# Side-chain replacements in a minibinder against an EthD domain-containing protein

The binding site on this bacterial EthD domain-containing protein posed a mixed chemical problem. Aromatic and aliphatic side chains lay beside charged groups and loops rich in proline and glycine, so a partner had to cover nonpolar surface while satisfying exposed backbone. All structures and binding effects described here were predicted computationally, and none was measured.

Target sequence: MSIKTILGYDIVPGVSEEEYEAWLFDVHAPDLLANPHLDKIVFNKVLRPVTQASGGTADVPEGLTFYRIAEMYYADEEAYQRYLAWFDENPLPKDRGPGGRTAFRFYLVTESTTVTR

Starting minibinder, 92 residues: GTVLVSVLKPDATVDRIELFNSSSGDSYVNVLFIDKNGNTVGIANVDFDDDEEVIPELVSLKSSKRLEITTGFFKVIFEDGVLRVRRLRKKR

Predicted complex (target, then binder):
Amino acid sequence: MSIKTILGYDIVPGVSEEEYEAWLFDVHAPDLLANPHLDKIVFNKVLRPVTQASGGTADVPEGLTFYRIAEMYYADEEAYQRYLAWFDENPLPKDRGPGGRTAFRFYLVTESTTVTR
Amino acid sequence: GTVLVSVLKPDATVDRIELFNSSSGDSYVNVLFIDKNGNTVGIANVDFDDDEEVIPELVSLKSSKRLEITTGFFKVIFEDGVLRVRRLRKKR
């Protein structure tokens, strides 16, 4: 059973998009991928919500405050637990981590089933 | 330290709190505020300066009882609209 975590997040006010993406792609993603139990990360920018059945958009709900979603992939539940344990033993230094940069909105652990052609 | 609070449902009553800290040890933690139906109604992103032990923060959410959770890195209490996050250094 493959595991995927799905994280909604925004950039902390006062941090530019350019600064954030330089840190995210040059510092943080490599630091995360140093954990041998993490298989892959996909970073998504949200283009737009779809709030109508026809695929069109209506007014964005006032409470919708994030435009970025990350997906992190693990082989199974055991790999995810080993990923957590690895970072408990090897925590990122404060100046390299998400504090002061990333404002997380949700964090979901999901069981993934892939269907292809 | 810095605390960023997002209140998603300001009229909700918080039933429990949960912590998420996947990579940052005792320097950063996310506190999720969850209602009795399991919905996340607020989130606090808590970032400690090196010399901080406890961060208090006012959160515009209500709870009917004192909420508490302890992990290997943090002790967190939410009571009377005040979130208190304490770093635990026992693992060091």
């Amino acid at each position: 059973m493959s595991i995927k975590t799905i994280l909604g997040y925004d950039i902390v006010p006062g941090v530019s998009e350019e600064e954030y993406e330089a840190w995210l792609f040059d510092v943080h993603a490599p630091d995360l991928l140093a954990n041998p139990h993490l298989d892959k990360i996909v970073f998504n920018k949200v283009l737009r919500p779809v709030t109508q059945a026809s695929g069109g958009t209506a007014d964005v709900p006032e409470g919708l405050t994030f435009y970025r979603i990350a997906e992190m992939y693990y082989a199974d539940e055991e790999a995810y637990q080993r990923y957590l344990a690895w970072f408990d033993e090897n925590p990122l230094p404060k100046d390299r981590g998400p504090g002061g940069r990333t404002a997380f909105r949700f964090y979901l652990v999901t069981e993934s089933t892939t269907v292809t052609r | 330290g810095t605390v960023l609070v997002s209140v998603l449902k300001p009229d909700a009553t918080v039933d429990r709190i949960e912590l998420f800290n996947s990579s940052s040890g005792d320097s950063y933690v996310n506190v999720l505020f969850i209602d009795k139906n399991g919905n996340t109604v607020g989130i606090a992103n808590v970032d400690f300066d090196d010399d901080e032990e406890v961060i208090p923060e006012l959160v515009s959410l209500k709870s009917s009882k004192r909420l508490e959770i302890t992990t290997g890195f943090f002790k967190v209490i939410f009571e009377d609209g005040v979130l208190r996050v304490r770093r635990l250094r026992k693992k060091r």

In the starting complex, the binder's strands met the target from Pro98 to Tyr107, while its loops reached the stretch from Phe87 to Lys94. Each variant was made from, and compared with, the best design so far, termed the parent. Replacements always refer to the binder.

## F20E/Y28I

The F20E/Y28I variant was predicted to diminish binding sharply. In the parent, binder Phe20 rested against target Tyr107, while binder Tyr28 covered target Pro98, Gly99 and Phe104 and hydrogen-bonded to the Thr102 backbone. The variant could not be placed reliably. Removing both rings probably stripped away nonpolar contact, although their effects could not be separated.

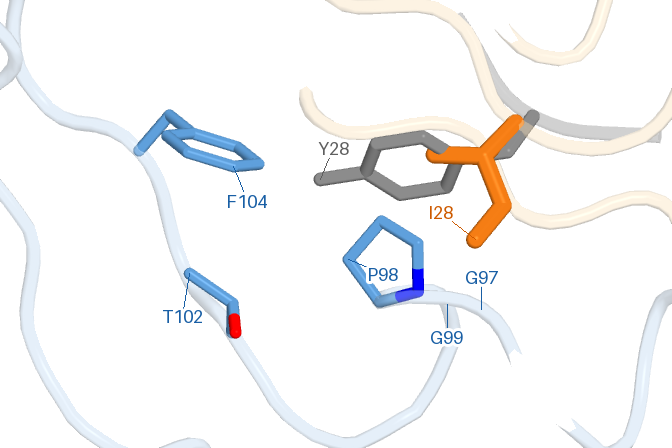
Y28I laid onto the parent's pose near target Pro98, Gly99, Thr102 and Phe104, with the old side chain gray, the new one orange and target residues blue. Dashes in these pictures mark polar contacts in a single prediction; the text counts only contacts that most of the models share.

## S22W/F48D

Combining S22W with F48D was also predicted to diminish binding greatly. The binder's loop residue Ser22 had only grazed target Tyr83, Leu84 and Phe87, and its Phe48 backbone had hydrogen-bonded to target Lys94. No dependable complex emerged. The indole may have been too bulky, or the new carboxylate may have disturbed an already acidic binder loop.

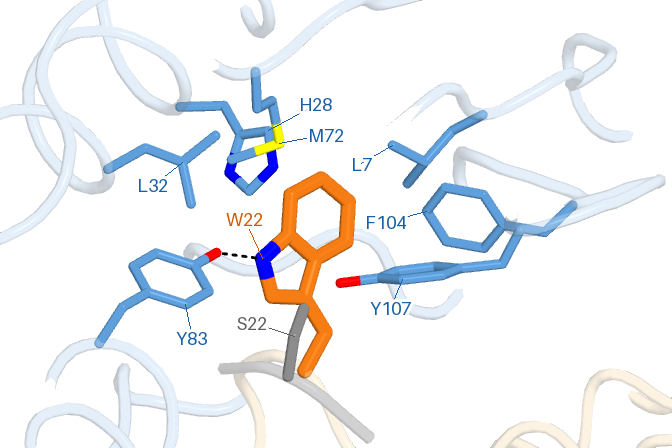
S22W among target Leu7, His28, Leu32, Met72, Tyr83, Phe104 and Tyr107.

## I43V

Predicted binding was essentially unchanged by I43V. On the binder's fourth strand, Ile43 had contacted target Phe104 and Arg105; valine, one carbon smaller, retained only Arg105. Binder Phe20 meanwhile gained contact with target Leu7, possibly offsetting the loss. The parent was kept.

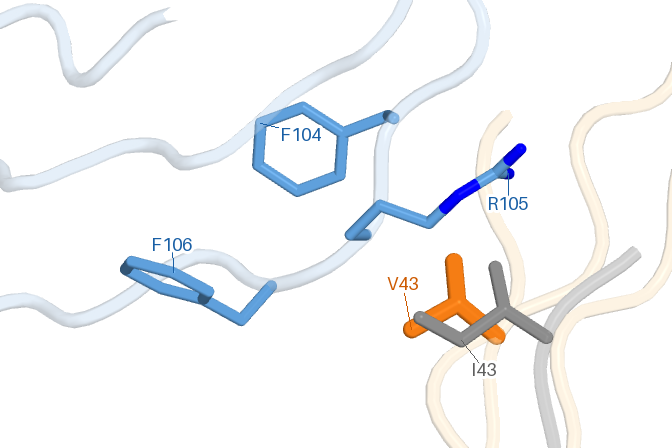
I43V beside target Phe104, Arg105 and Phe106.

## L4R

The L4R replacement was predicted to boost binding and was carried forward. Leu4, on the binder's first strand, had lain against target Val12, whereas arginine reached both Val12 and Pro13. No salt bridge appeared, suggesting that the benefit came from a longer side chain covering more of this target loop.

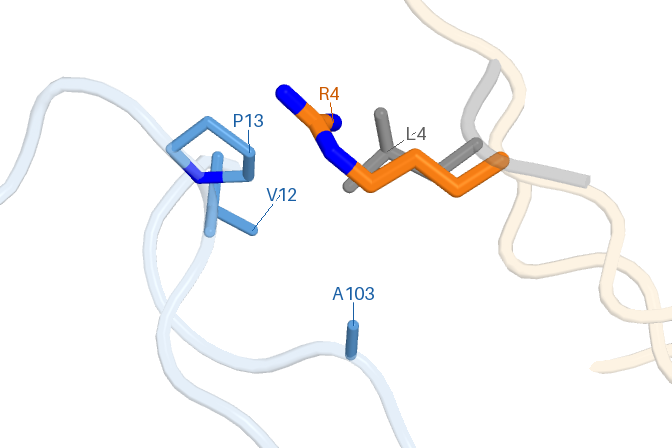
L4R with target Val12, Pro13 and Ala103.

## Y28N

On the new parent, Y28N was predicted to diminish binding severely. Tyrosine had extended from the binder's third strand across target Pro98, Gly99 and Phe104 to the Thr102 backbone. With asparagine, the binder's position became uncertain. A short amide can form hydrogen bonds, but presumably lacked the ring's reach and broad face.

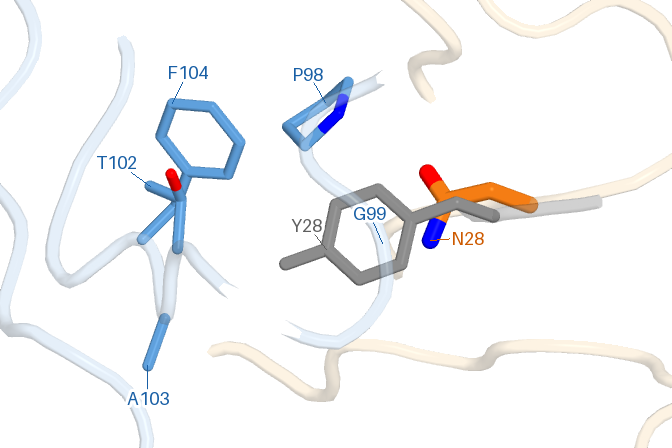
Y28N near target Pro98, Gly99, Thr102, Ala103 and Phe104.

## S24M

S24M was predicted to diminish binding. Binder Ser24 had only skimmed target Pro91, Leu92 and Pro98, and methionine made fuller contact with target Leu32, Phe87 and Leu92. However, the backbone hydrogen bond between binder Ser23 and target Leu92 disappeared. Accommodating methionine may have shifted the loop, costing more than the added nonpolar contact returned.

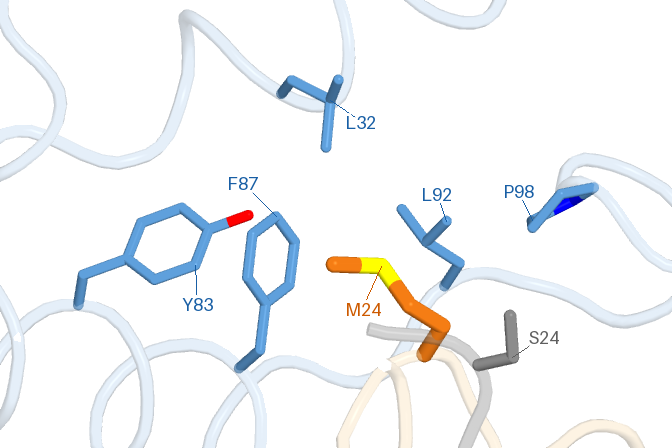
S24M among target Leu32, Tyr83, Phe87, Leu92 and Pro98.

## Y28V

A large drop in binding was predicted for Y28V. The tyrosine's contacts with target Pro98, Gly99, Thr102 and Phe104 gave way to a poorly defined complex. Valine is nonpolar and well suited to strands, so the result suggested that those properties were insufficient without a side chain large enough to span this patch.

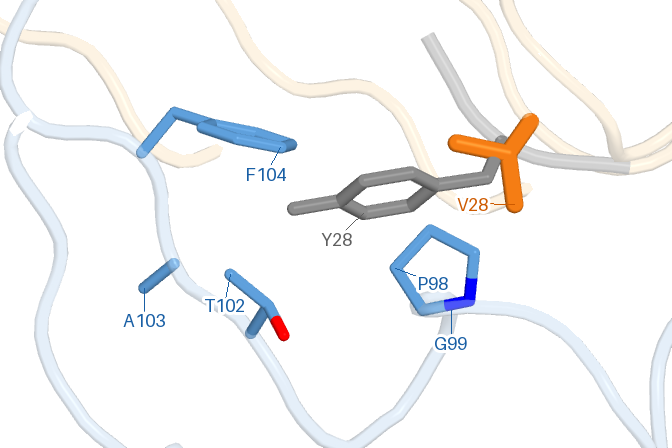
Y28V facing target Pro98, Gly99, Thr102 and Phe104.

## F20Y

F20Y was predicted to diminish binding drastically. Phe20, on the binder's second strand, had leaned against target Tyr107, and adding just a hydroxyl left no trustworthy binding arrangement. The contacts did not reveal why. The hydroxyl may have been crowded, or buried without a hydrogen-bonding partner.

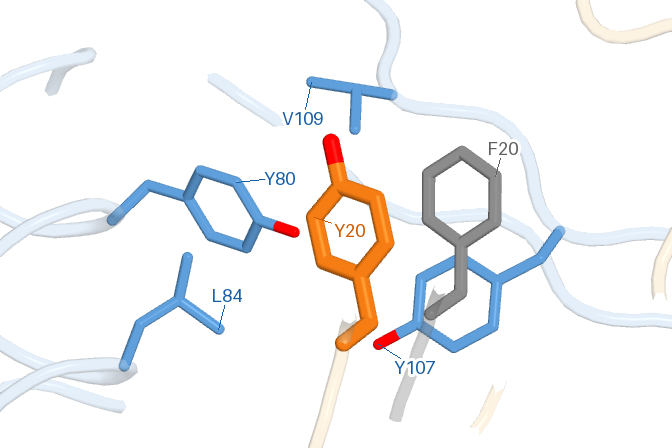
F20Y with target Tyr80, Leu84, Tyr107 and Val109.

## Y28S/D47N

Together, Y28S and D47N were predicted to diminish binding steeply. Binder Asp47 had formed a salt bridge with target Lys94, touched Gly99 and hydrogen-bonded to the Gly100 backbone. Asparagine removed its charge, serine removed the ring over target Pro98 and Phe104, and no convincing complex remained. Given the single replacements of binder Tyr28, losing that ring could have sufficed.

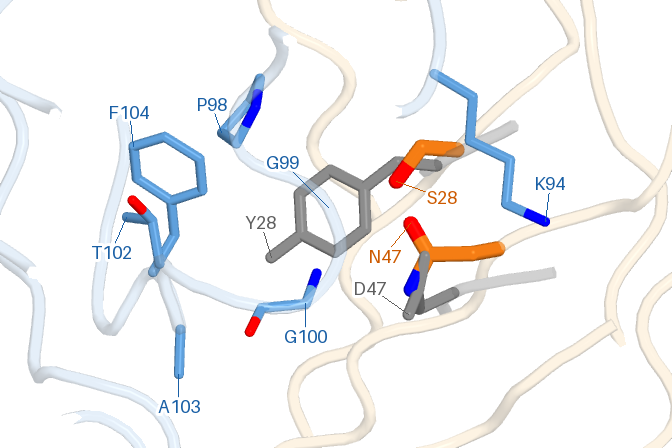
Y28S/D47N near target Lys94, Pro98, Gly99, Gly100 and Phe104.

## S23V/S24I

For S23V/S24I, predicted binding fell far below that of the parent. Binder Ser23 had contacted target Phe87 and Leu92 and shared a backbone hydrogen bond with the latter, while binder Ser24 made only marginal contact. The variant had no reliable orientation. Adjacent β-branched residues restrict backbone geometry and may have disfavored the loop shape needed for that bond.

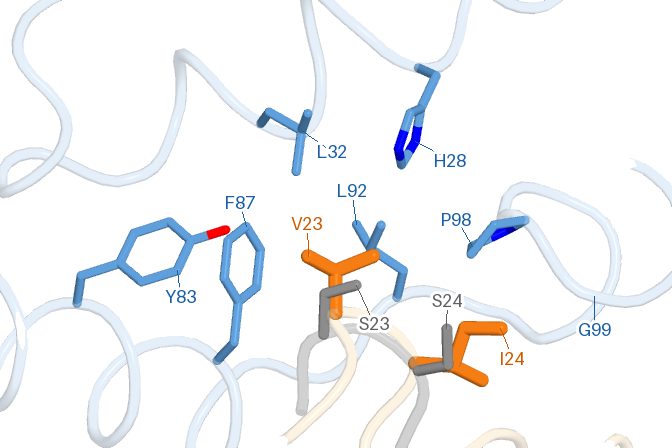
S23V/S24I among target His28, Leu32, Tyr83, Phe87, Leu92 and Pro98.

## S23I/N45M

The S23I/N45M pair was predicted to diminish binding greatly. Isoleucine added bulk where the binder's loop met target Phe87 and Leu92. Methionine displaced the amide of binder Asn45, which had lain against target Ala103 and hydrogen-bonded to the Phe104 backbone. With no credible complex to inspect, either replacement remained a plausible cause.

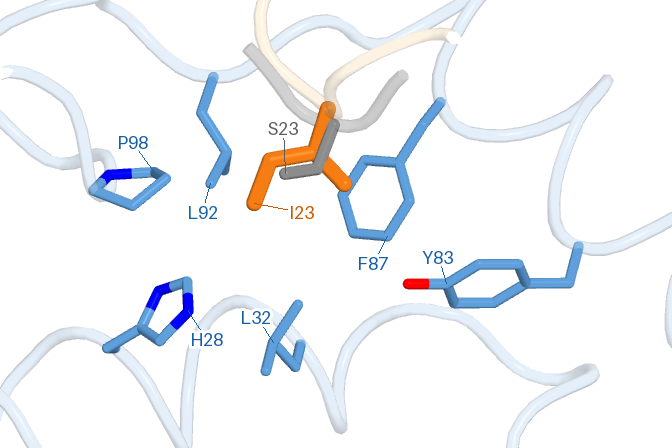
S23I beside target Leu32, Tyr83, Phe87 and Leu92.

## S27T

A boost in binding was predicted for S27T, which joined L4R in the parent. Both serine and threonine at this binder loop position rested against target Lys94, so the contacts did not explain the gain. The extra methyl group may have tightened the fit or steadied the entry into the third strand.

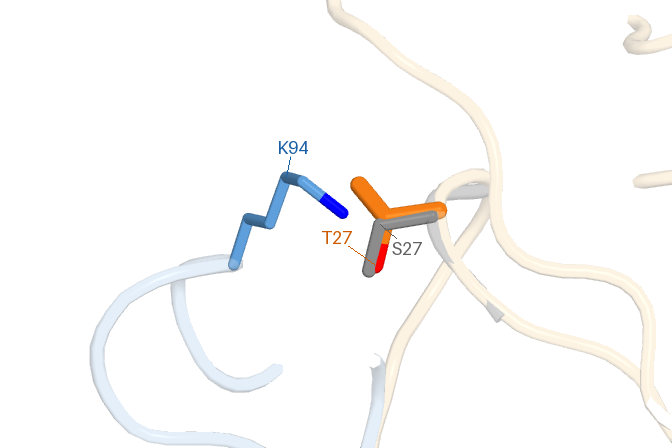
S27T next to target Lys94.

## G25I/D47L

G25I/D47L was predicted to diminish binding severely. Leucine could reproduce neither the salt bridge from binder Asp47 to target Lys94 nor a side-chain hydrogen bond to the target backbone. Binder Gly25 had scarcely reached target Pro91, but its flexibility may have helped the loop turn. The complex was too uncertain to distinguish these explanations.

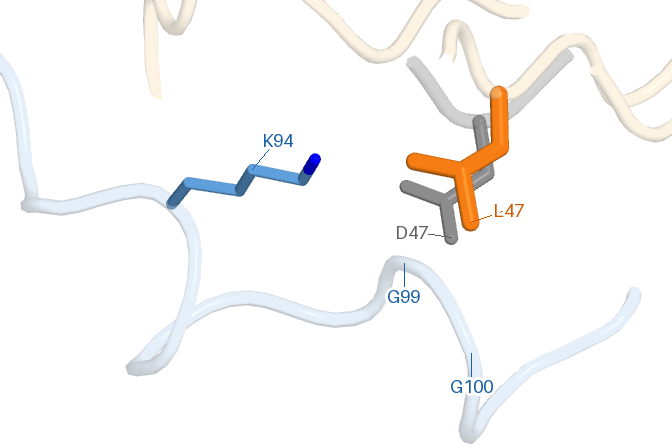
D47L with target Lys94, Gly99 and Gly100.

## T40Q/G72K

The T40Q/G72K variant was predicted to boost binding and became the parent. Neither binder loop position had made a persistent contact before. Binder Gln40 now hydrogen-bonded to the backbone of target Arg105, while binder Lys72 bonded to the backbone of target Asp88 and formed a salt bridge with Glu89. Longer polar side chains apparently reached unused partners, although neither replacement was assessed alone.

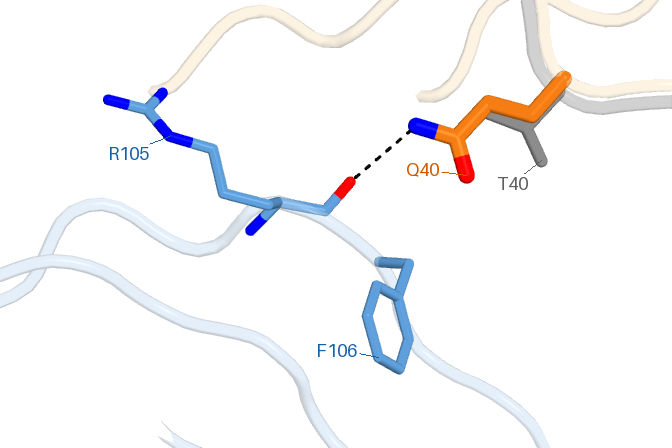
T40Q beside target Arg105 and Phe106.

## G25L/N45L

Binding was predicted to diminish sharply with G25L/N45L. In this parent, binder Asn45 touched target Ala103 and hydrogen-bonded to both the Phe104 backbone and Arg105. Leucine has a similar size but lacks the polar groups for such bonds. The variant could not be positioned with confidence, and replacing binder Gly25, near target Pro91, may also have strained the loop.

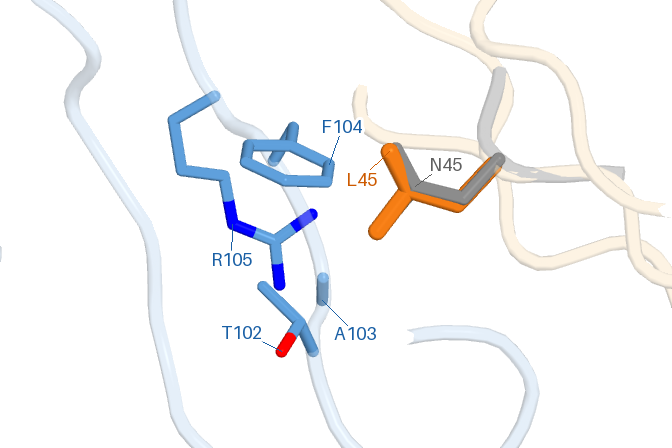
N45L laid onto the parent's pose near target Thr102, Ala103, Phe104 and Arg105.

## Y28D/I43K

Y28D/I43K was predicted to diminish binding by a wide margin. Binder Tyr28 and Ile43 had both contacted target Phe104, with the former also covering Pro98 and Gly99 and the latter Arg105. No well-defined complex was obtained. Placing charges against this largely nonpolar patch probably added a desolvation cost to the loss of the ring.

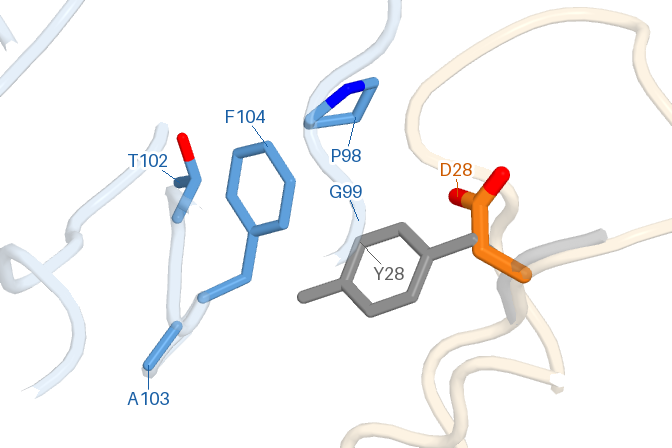
Y28D laid onto the parent's pose beside target Pro98, Gly99, Thr102 and Phe104.

## S22M/S23G

S22M/S23G was predicted to boost binding, and both replacements were retained. In the parent, binder Ser22 had touched target Tyr83; methionine instead entered a nonpolar pocket lined by target Leu7, Leu32, Met72, Pro98 and Phe104. Binder Gly23 gave up the serine's packing against target Phe87 and Leu92 but preserved the backbone hydrogen bond to Leu92.

Elsewhere, binder Lys72 settled against target Asp88 and binder Phe73 against target Pro91, while binder Arg4 lost target Val12. Unlike S24M, this variant added nonpolar contact without sacrificing the loop's backbone bond. Glycine may have allowed methionine to reach the pocket, but their contributions were not isolated.

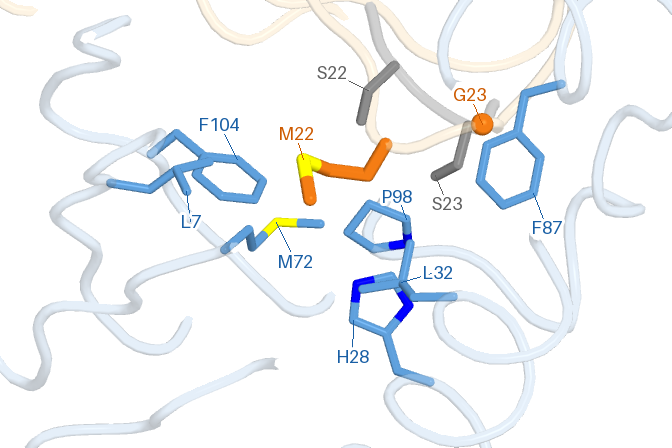
S22M/S23G among target Leu7, Leu32, Met72, Phe87, Pro98 and Phe104.

## F20I/Y28W

The F20I/Y28W variant was predicted to diminish binding, so the parent stood. Binder Phe20 had by now contacted target Leu7, Phe104 and Tyr107, of which isoleucine kept only Tyr107. Binder Trp28 still covered target Pro98, Gly99 and Phe104 but lacked the bond to the Thr102 backbone.

Binder Arg4 regained target Val12, binder Ser6 met target Arg105, and binder Gln40 switched its hydrogen bond from the backbone of target Arg105 to that of Tyr107. The decline was milder than in the other variants lacking binder Tyr28, consistent with an aromatic ring preserving part of its role.

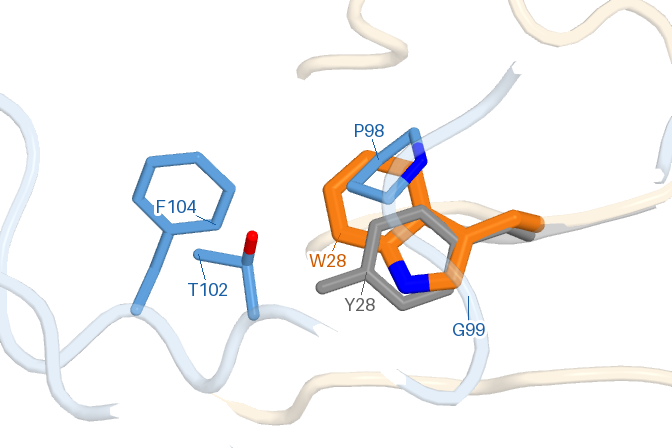
Y28W with target Pro98, Gly99, Thr102 and Phe104.

## The final design: L4R/S22M/S23G/S27T/T40Q/G72K

The best design of the series carried these six replacements, which together were predicted to boost binding greatly over the start. Its interface was modelled with confidence.

Final sequence: GTVRVSVLKPDATVDRIELFNMGSGDTYVNVLFIDKNGNQVGIANVDFDDDEEVIPELVSLKSSKRLEITTKFFKVIFEDGVLRVRRLRKKR

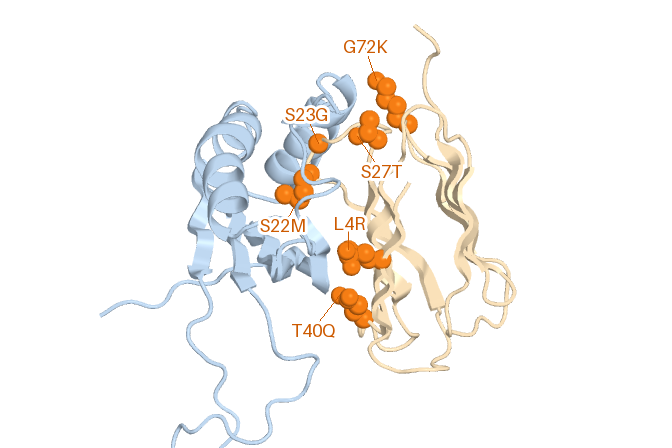
The whole final complex, with the target pale blue, the binder pale orange and side chains differing from the start as orange spheres.

## What the predictions favored at this site

The predictions favored an aromatic center on the binder: Tyr28 spanning target Pro98, Gly99 and Phe104 while bonding to the Thr102 backbone, and Phe20 against target Leu7, Phe104 and Tyr107. Beside it, they favored flexible, nonpolar Met22 in the target's pocket, paired with a Gly23 that kept its backbone bond to target Leu92. Binder position 43 accepted either isoleucine or valine.

Around this center, the favored side chains were polar. Binder Asn45 and Gln40 offered amides to the backbone of target Phe104 and Arg105, while binder Asp47 and Lys72 complemented the charges of target Lys94 and Glu89, respectively. Support for these four came only from paired replacements. Single replacements supported a long arginine at binder position 4, near target Pro13, and threonine at position 27, against target Lys94.

The predictions disfavored small or nonaromatic residues at binder position 28, an added hydroxyl at position 20 and methionine at position 24. Combinations that placed tryptophan at 22, put branched residues at 23 to 25, or made 45 or 47 nonpolar also fared poorly. Added contact appeared most useful when it left the aromatic center and the hydrogen bonds to the target's backbone intact.